The target is an Arm DNA-binding domain-containing protein from the Bacteroidota/Chlorobiota group.

Target sequence: METTIKIFLRTDNTNIDGSNMLYLLFTSKRKLKKISLGINVKAKDWDANKTKVKKSDIGYLRKNKYLRAYHEKAQKIIDKYFFEDIPLSVNEFERNFKNNS

Starting antibody Fv, numbered sequentially along each chain: VH: EVQLVESGGGLVQPGGSLRLSCAASGFTFTLYKLHWVRQAPGKGLEWVGLIMPRFGITIYDPKFQDRATISADNSKNTAYLQMNSLRAEDTAVYYCAREDVASVDYWGQGTLVTVSS VL: DIQMTQSPSSLSASVGDRVTITCRASRDIKKRLNWYQQKPGKAPKVLIYYADRLEEGVPSRFSGSGSGTDYTLTISSLQPEDFATYYCLQLRGNPRTFGQGTKVEIK

The predicted pose of the binder on its target:
């Protein structure tokens, strides 16, 4: 598997209000890690092809702002390890992604 | 499956130029670094340089920097090595190789360049 | 430039022997080191990356160790197919540099 990130809606555990949690999927060297982003959206309001929350969700502007920020954070971690020639394991990625510094 | 295929080798006269191609397939070209490495007959491996196609960044061994140019065409998934002012000591098999996660892991079969008068 | 001094330059060993090959860097390379096997007429094949991580599909008899300036490739039980030349490559500095190679011959 290539080193990739993807934001996806996890639909196998639906909240009481009918919404689902958005996750970041990180893959590297045939391993993967799914990290909760703490953002809920109903499946009808999620555009999987464009990786964004549709305007039909009342909070779509704020949710999409957070999604862009999370994607940028993930990409910065990947780029750092790429330039420094350091292997980036799924556990190391998760540790860096969850740090607030 | 990951493949790298070098081409453009052959016989070149001293003072001449060559342009080698490395056609890549089976992976997303812009996610990796690509290296050029050569090996003279009966000798060890010698690093020539690399390109990071996503960023357009190239790095060379200084001994080649004045006469080598590495480039890529991302639309064709192809990297290139141009060398000028060739000498007999440039006779070698030239490899391209992919770097994934700090591992230069897939290598092409190489293309032979012979510099002879 | 970071110089990589590889030793021995050649060795002969019997099937089943433990073989050790070393690379010494002129500066700390912080484990940015790959090990390669190359058979005559073939491209190099990566065995180990980041000093001690086994590449997928490589037999477990191969292992790597080391840190700082001193790195070792070990073949725990030499097999007939392990006849080859072995190289290290450092990825800490530019230019990237290879060791001179170690030719392993089977008695």

All structures and outcomes here are computed predictions, and none has been tested by experiment.

Trial 1 gives the binder heavy F55→I/V101→T, and it is predicted to bind far less well than the starting design, which stays as the template, our best design so far. Heavy F55 lies against target F82 and F83, and heavy V101 against target K29 and P87. The variant cannot be placed reliably on the target. Losing an aromatic ring beside two phenylalanines may matter, as may adding a hydroxyl at a nonpolar contact, but the paired swaps cannot be judged separately.

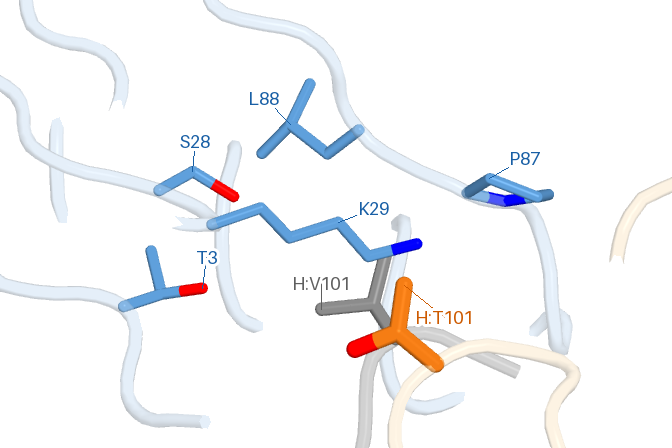
Heavy V101→T, with the old side chain gray, the new one orange, and target residues, including K29 and P87, blue. These views use one predicted model apiece and draw its polar contacts as dashes; some don't hold up in repeat predictions, and the text doesn't count them.

In trial 2, light Y50→K probably lowers affinity sharply, per the model. This CDR-L2 tyrosine covers target I86 and P87, and with lysine no dependable complex emerges. A flexible, charged chain is presumably a poor substitute for a broad ring on this nonpolar loop.

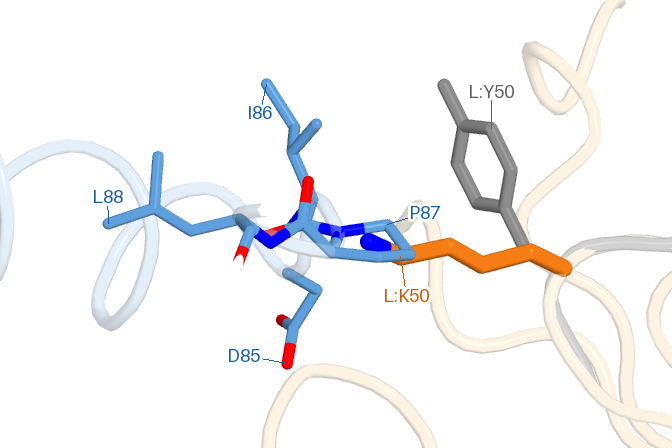
Light Y50→K, overlaid on the template's pose beside target I86 and P87.

The predicted interaction suffers in trial 3, with heavy F27→V/light R96→K. Heavy position 27 only grazes target E2 with either side chain. Light R96 forms a salt bridge to target D85, which lysine scarcely reaches, suggesting that arginine's length and forked tip matter beyond its charge. Elsewhere, heavy T28 loses a hydrogen bond to target E2, heavy I57 leaves target F83, and heavy A102 gains contact with target I86. Either swap could be responsible.

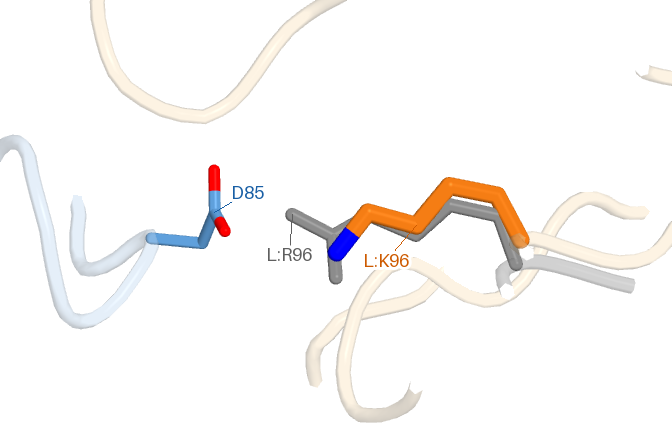
Light R96→K beside target D85.

Trial 4 carries light Y49→A/L91→N and underperforms the template in modelled binding. Light Y49, a framework residue, rests on target P87, while light L91 just brushes target D85. Alanine removes the ring and asparagine makes a nonpolar site polar. Either might hurt, but the variant's placement is too uncertain to say.

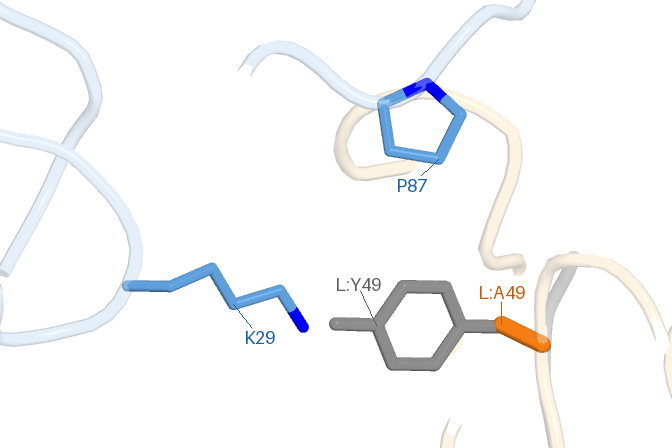
Light Y49→A, overlaid on the template's pose near target K29 and P87.

Per the model, heavy R54→H/light Y50→V in trial 5 probably weakens affinity greatly. In the template, heavy R54 makes a salt bridge with target D79, and light Y50 covers target I86 and P87. Histidine is shorter than arginine and mostly neutral, and valine offers much less surface than tyrosine. Both contacts are plausibly compromised, though there is no trustworthy pose to inspect.

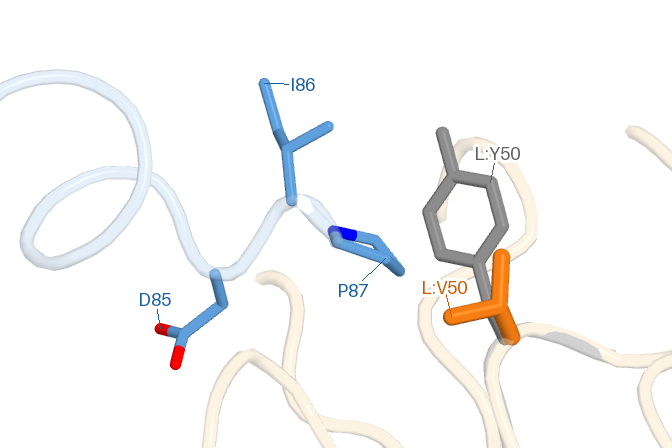
Light Y50→V, overlaid on the template's pose beside target D85, I86 and P87.

The computed interaction suffers badly in trial 6, with light Y50→V/L91→V, and the binding geometry is unresolved. Light L91 has only a glancing contact with target D85 to lose. Given trial 2, removal of the ring over target I86 and P87 is the likelier cause, although this pair does not isolate it.

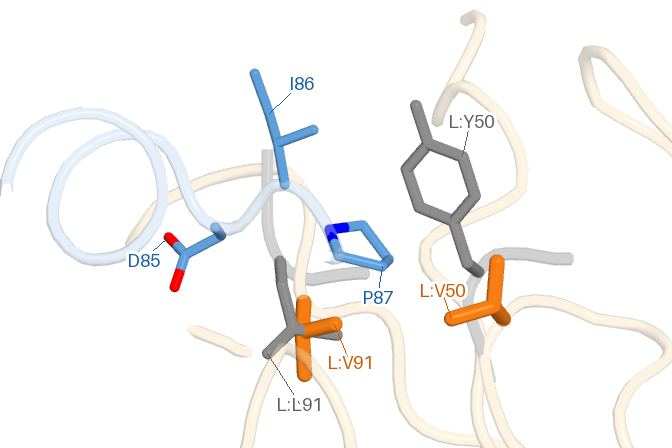
Light Y50→V/L91→V near target D85, I86 and P87.

Trial 7 introduces light R53→H, which roughly matches the template in predicted binding. Histidine leans on target P87 as arginine does, so this contact seems not to need a full positive charge. Heavy I57 loses its contact with target F83 at little apparent cost. The swap is not kept.

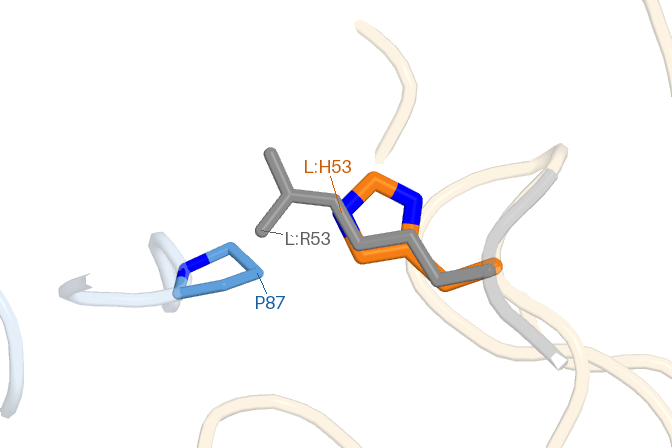
Light R53→H beside target P87.

In trial 8, heavy M52→R/light Y50→L is expected to lower affinity steeply. Heavy M52 sits against target F82 and F83, where arginine would bring charge onto a greasy patch. Leucine keeps light position 50 hydrophobic but offers target I86 and P87 no flat ring. No clear pose is found, and the blame cannot be divided.

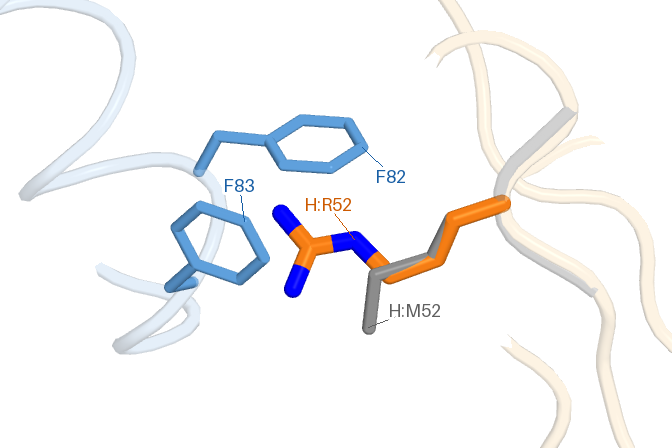
Heavy M52→R, overlaid on the template's pose beside target F82 and F83.

The predicted interaction benefits in trial 9, with heavy E99→Q. This CDR-H3 glutamate holds a negative charge close to target D85, also negative. Glutamine is about the same size but neutral, and it hydrogen bonds to that aspartate, so the gain probably comes from turning repulsion into attraction. Nearby, heavy D100 gains a salt bridge to target K29. Heavy I57, V101 and A102 lose their packing on target F83, K29 and D85, respectively. This variant becomes the template.

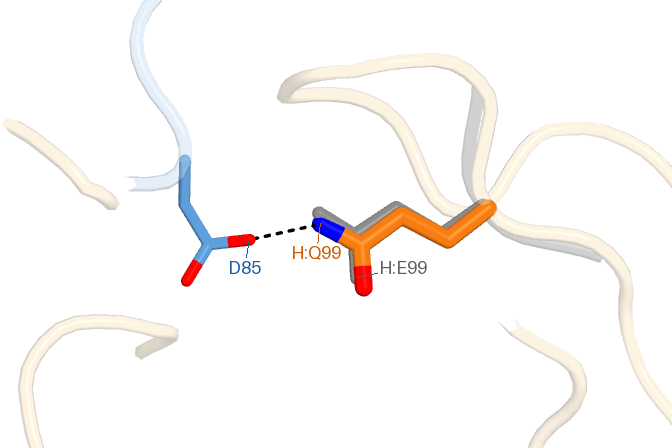
Heavy E99→Q beside target D85.

Trial 10 adds heavy L31→V/R54→Q, which falls far short of the new template in computed binding. Heavy L31 lies against target E2, whereas valine merely skims target F82. Glutamine at heavy 54 gives up the salt bridge to target D79 and finds no lasting partner. Together with trial 5, this suggests that the bridge is valuable, though neither trial changes it alone.

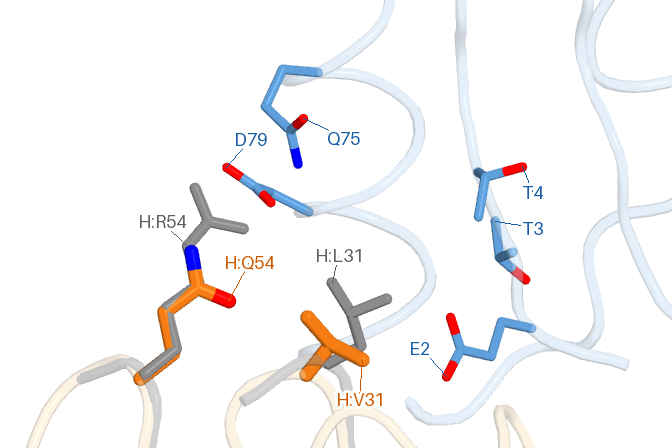
Heavy L31→V/R54→Q, with target residues including E2, Q75 and D79.

Per the model, heavy T58→I in trial 11 probably leaves affinity about the same. Neither side chain at this CDR-H2 position holds a contact with the target, which fits the result. The template is unchanged.

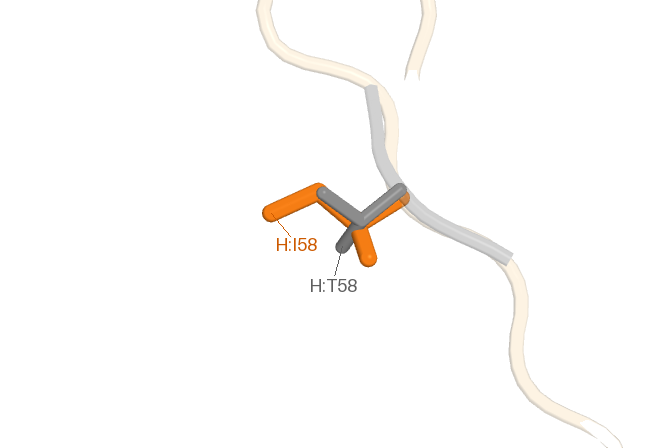
Heavy T58→I, with no target residue near enough to draw.

The modelled interaction suffers severely in trial 12, with heavy K33→Y. This CDR-H1 lysine does three jobs: it lies along target F82, hydrogen bonds to that residue's backbone, and forms a salt bridge with target D85. The variant has no convincing placement. Tyrosine cannot supply the charge, and its rigid ring may not fit where the slender lysine does.

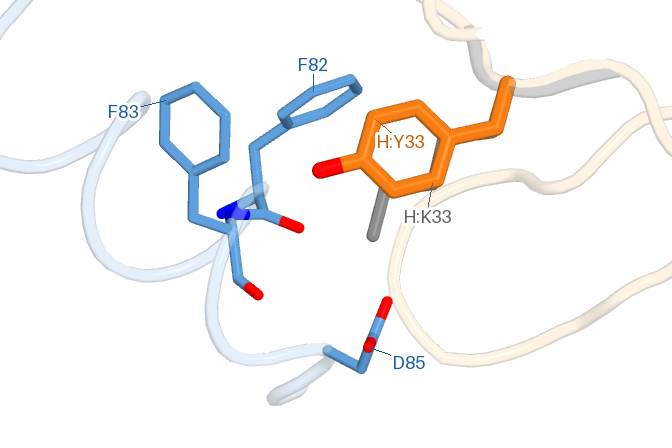
Heavy K33→Y, overlaid on the template's pose near target F82, F83 and D85.

Trial 13 carries heavy D105→F, which is predicted to bind less well than the template. Neither residue touches the target consistently, so the effect looks indirect, perhaps through a reshaped CDR-H3. Heavy V101 and A102 both come off target P87, and heavy L31 comes off target E2. New contacts, from heavy V101 to target T3 and from heavy S103 to the backbone of target D85, apparently do not compensate.

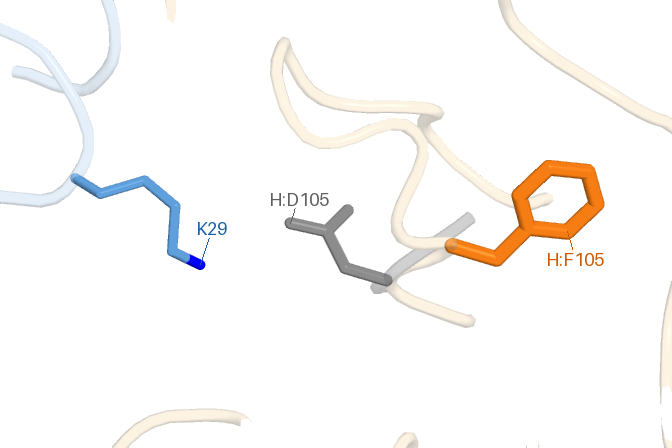
Heavy D105→F, shown with target K29.

In trial 14, heavy F27→Y probably reduces affinity, according to the model. Both rings only graze target E2, but heavy L31 loses its packing on that residue. The added hydroxyl may disturb how CDR-H1 sits, though the contacts explain little here.

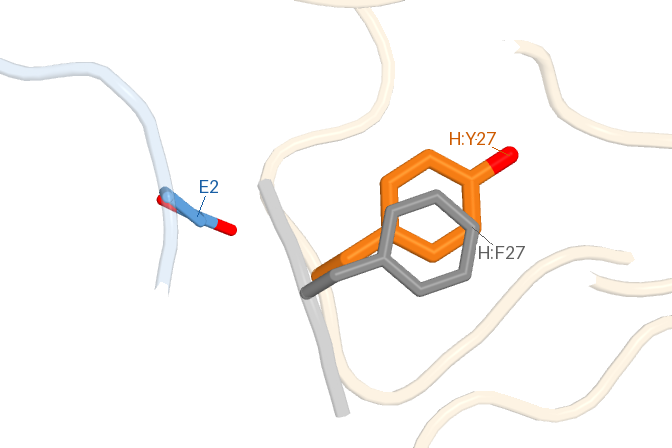
Heavy F27→Y near target E2.

The predicted interaction suffers greatly in trial 15, with heavy K33→W/light Y49→R, and no reliable complex results. Light Y49 is only marginally in touch with target K29 and P87 in this template. Tryptophan at heavy 33 cannot preserve the salt bridge to target D85 and may crowd target F82. That echoes trial 12, although the new arginine may contribute too.

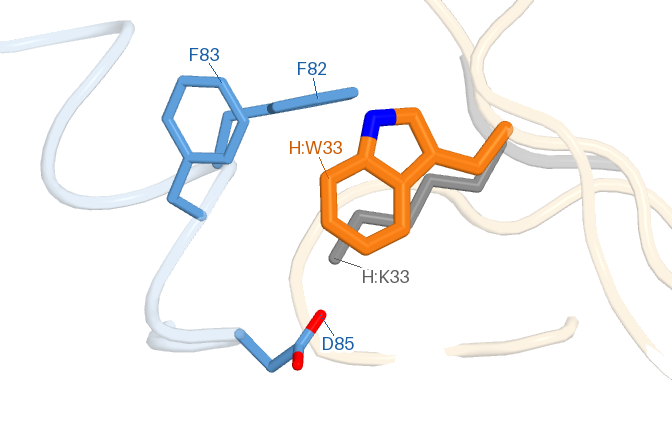
Heavy K33→W, overlaid on the template's pose near target F82, F83 and D85.

Trial 16 introduces heavy V101→G/light K30→R, which outperforms the template in predicted binding. Heavy V101 rests on target P87, while glycine makes no persistent contact, and neither does either residue at light 30. Light R32 also loses its packing on target I86, and light E55 its salt bridge to target K29. These contacts do not explain the gain. Glycine might let CDR-H3 relax, but neither swap is tested alone. Both go into the template.

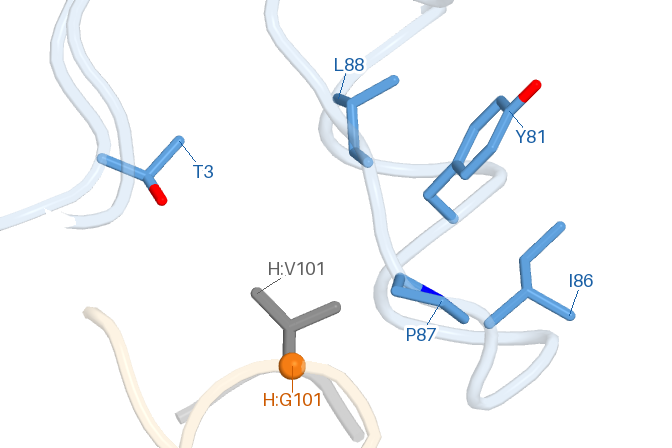
Heavy V101→G, with target residues including Y81, I86 and P87.

Per the model, heavy T30→I/A102→P in trial 17 probably has little effect on affinity. Heavy position 30 has no stable target partner before or after, and proline sits against target I86 and P87 just as alanine does. Neither swap is adopted.

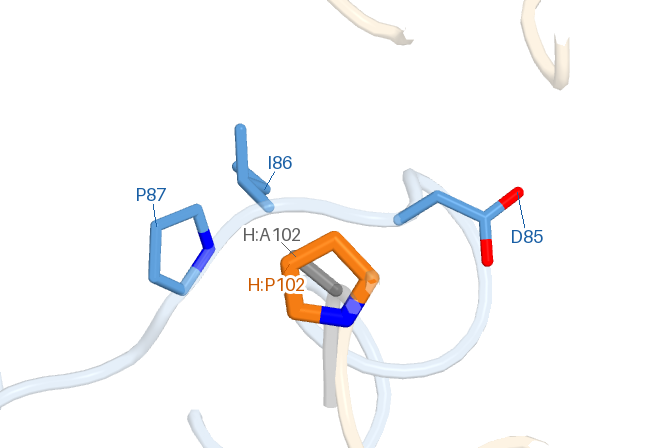
Heavy A102→P beside target D85, I86 and P87.

The computed interaction is essentially unaffected in trial 18, with heavy A102→P alone. Contact with target I86 and P87 again persists, so either small nonpolar residue seems to serve. This also argues against two large effects cancelling in trial 17. The template keeps its alanine.

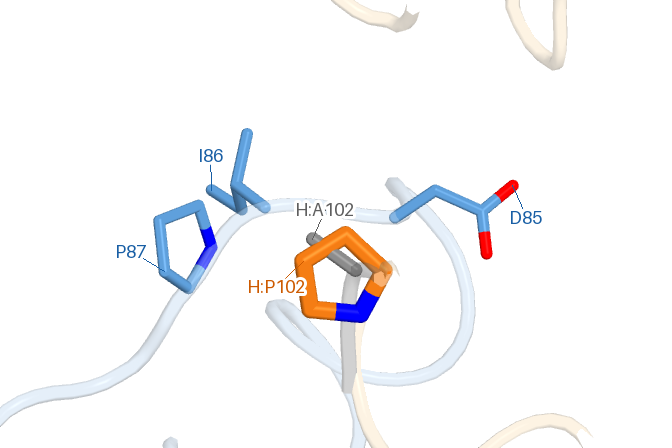
Heavy A102→P, shown with target D85, I86 and P87.

The best design overall is that of trial 16, carrying heavy E99→Q/V101→G and light K30→R. It is predicted to bind far better than the starting design, with moderate confidence in the modelled interface.

Final sequence: VH: EVQLVESGGGLVQPGGSLRLSCAASGFTFTLYKLHWVRQAPGKGLEWVGLIMPRFGITIYDPKFQDRATISADNSKNTAYLQMNSLRAEDTAVYYCARQDGASVDYWGQGTLVTVSS VL: DIQMTQSPSSLSASVGDRVTITCRASRDIRKRLNWYQQKPGKAPKVLIYYADRLEEGVPSRFSGSGSGTDYTLTISSLQPEDFATYYCLQLRGNPRTFGQGTKVEIK

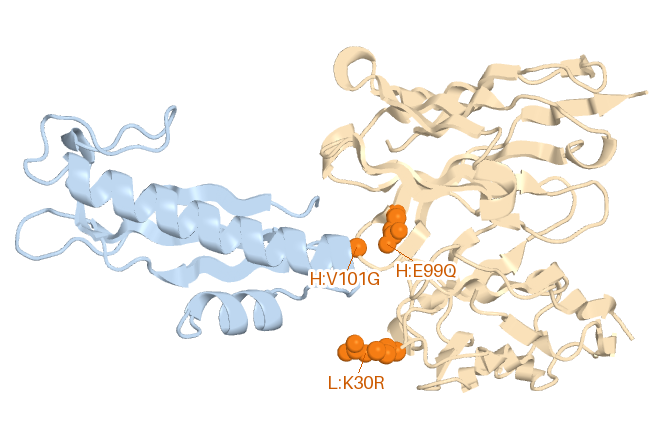
The final complex, with the target pale blue, the binder pale orange, and the side chains that differ from the start as orange spheres.

Around target D85, the predictions favor positive charges and hydrogen bond donors: lysine at heavy 33, neutral glutamine at heavy 99 and, less certainly, arginine at light 96. On target I86 and P87 they favor the ring of light Y50, supported by alanine or proline at heavy 102 and arginine or histidine at light 53.

Along the target helix, they favor hydrophobic heavy M52 and F55 against target F82 and F83, and positive heavy R54 opposite target D79. These preferences rest on paired swaps, as does the joint benefit of heavy G101 and light R30. Completing the interface, heavy T28, L31 and Y32 hold target E2, heavy D100 pairs with target K29, and light R32 bonds to the backbone of target E84.

The predictions disfavor an acid at heavy 99, bulky aromatics at heavy 33, and lysine or aliphatic replacements for light Y50. They also favor keeping heavy F27 and D105, which make little direct contact but may help position the loops that do.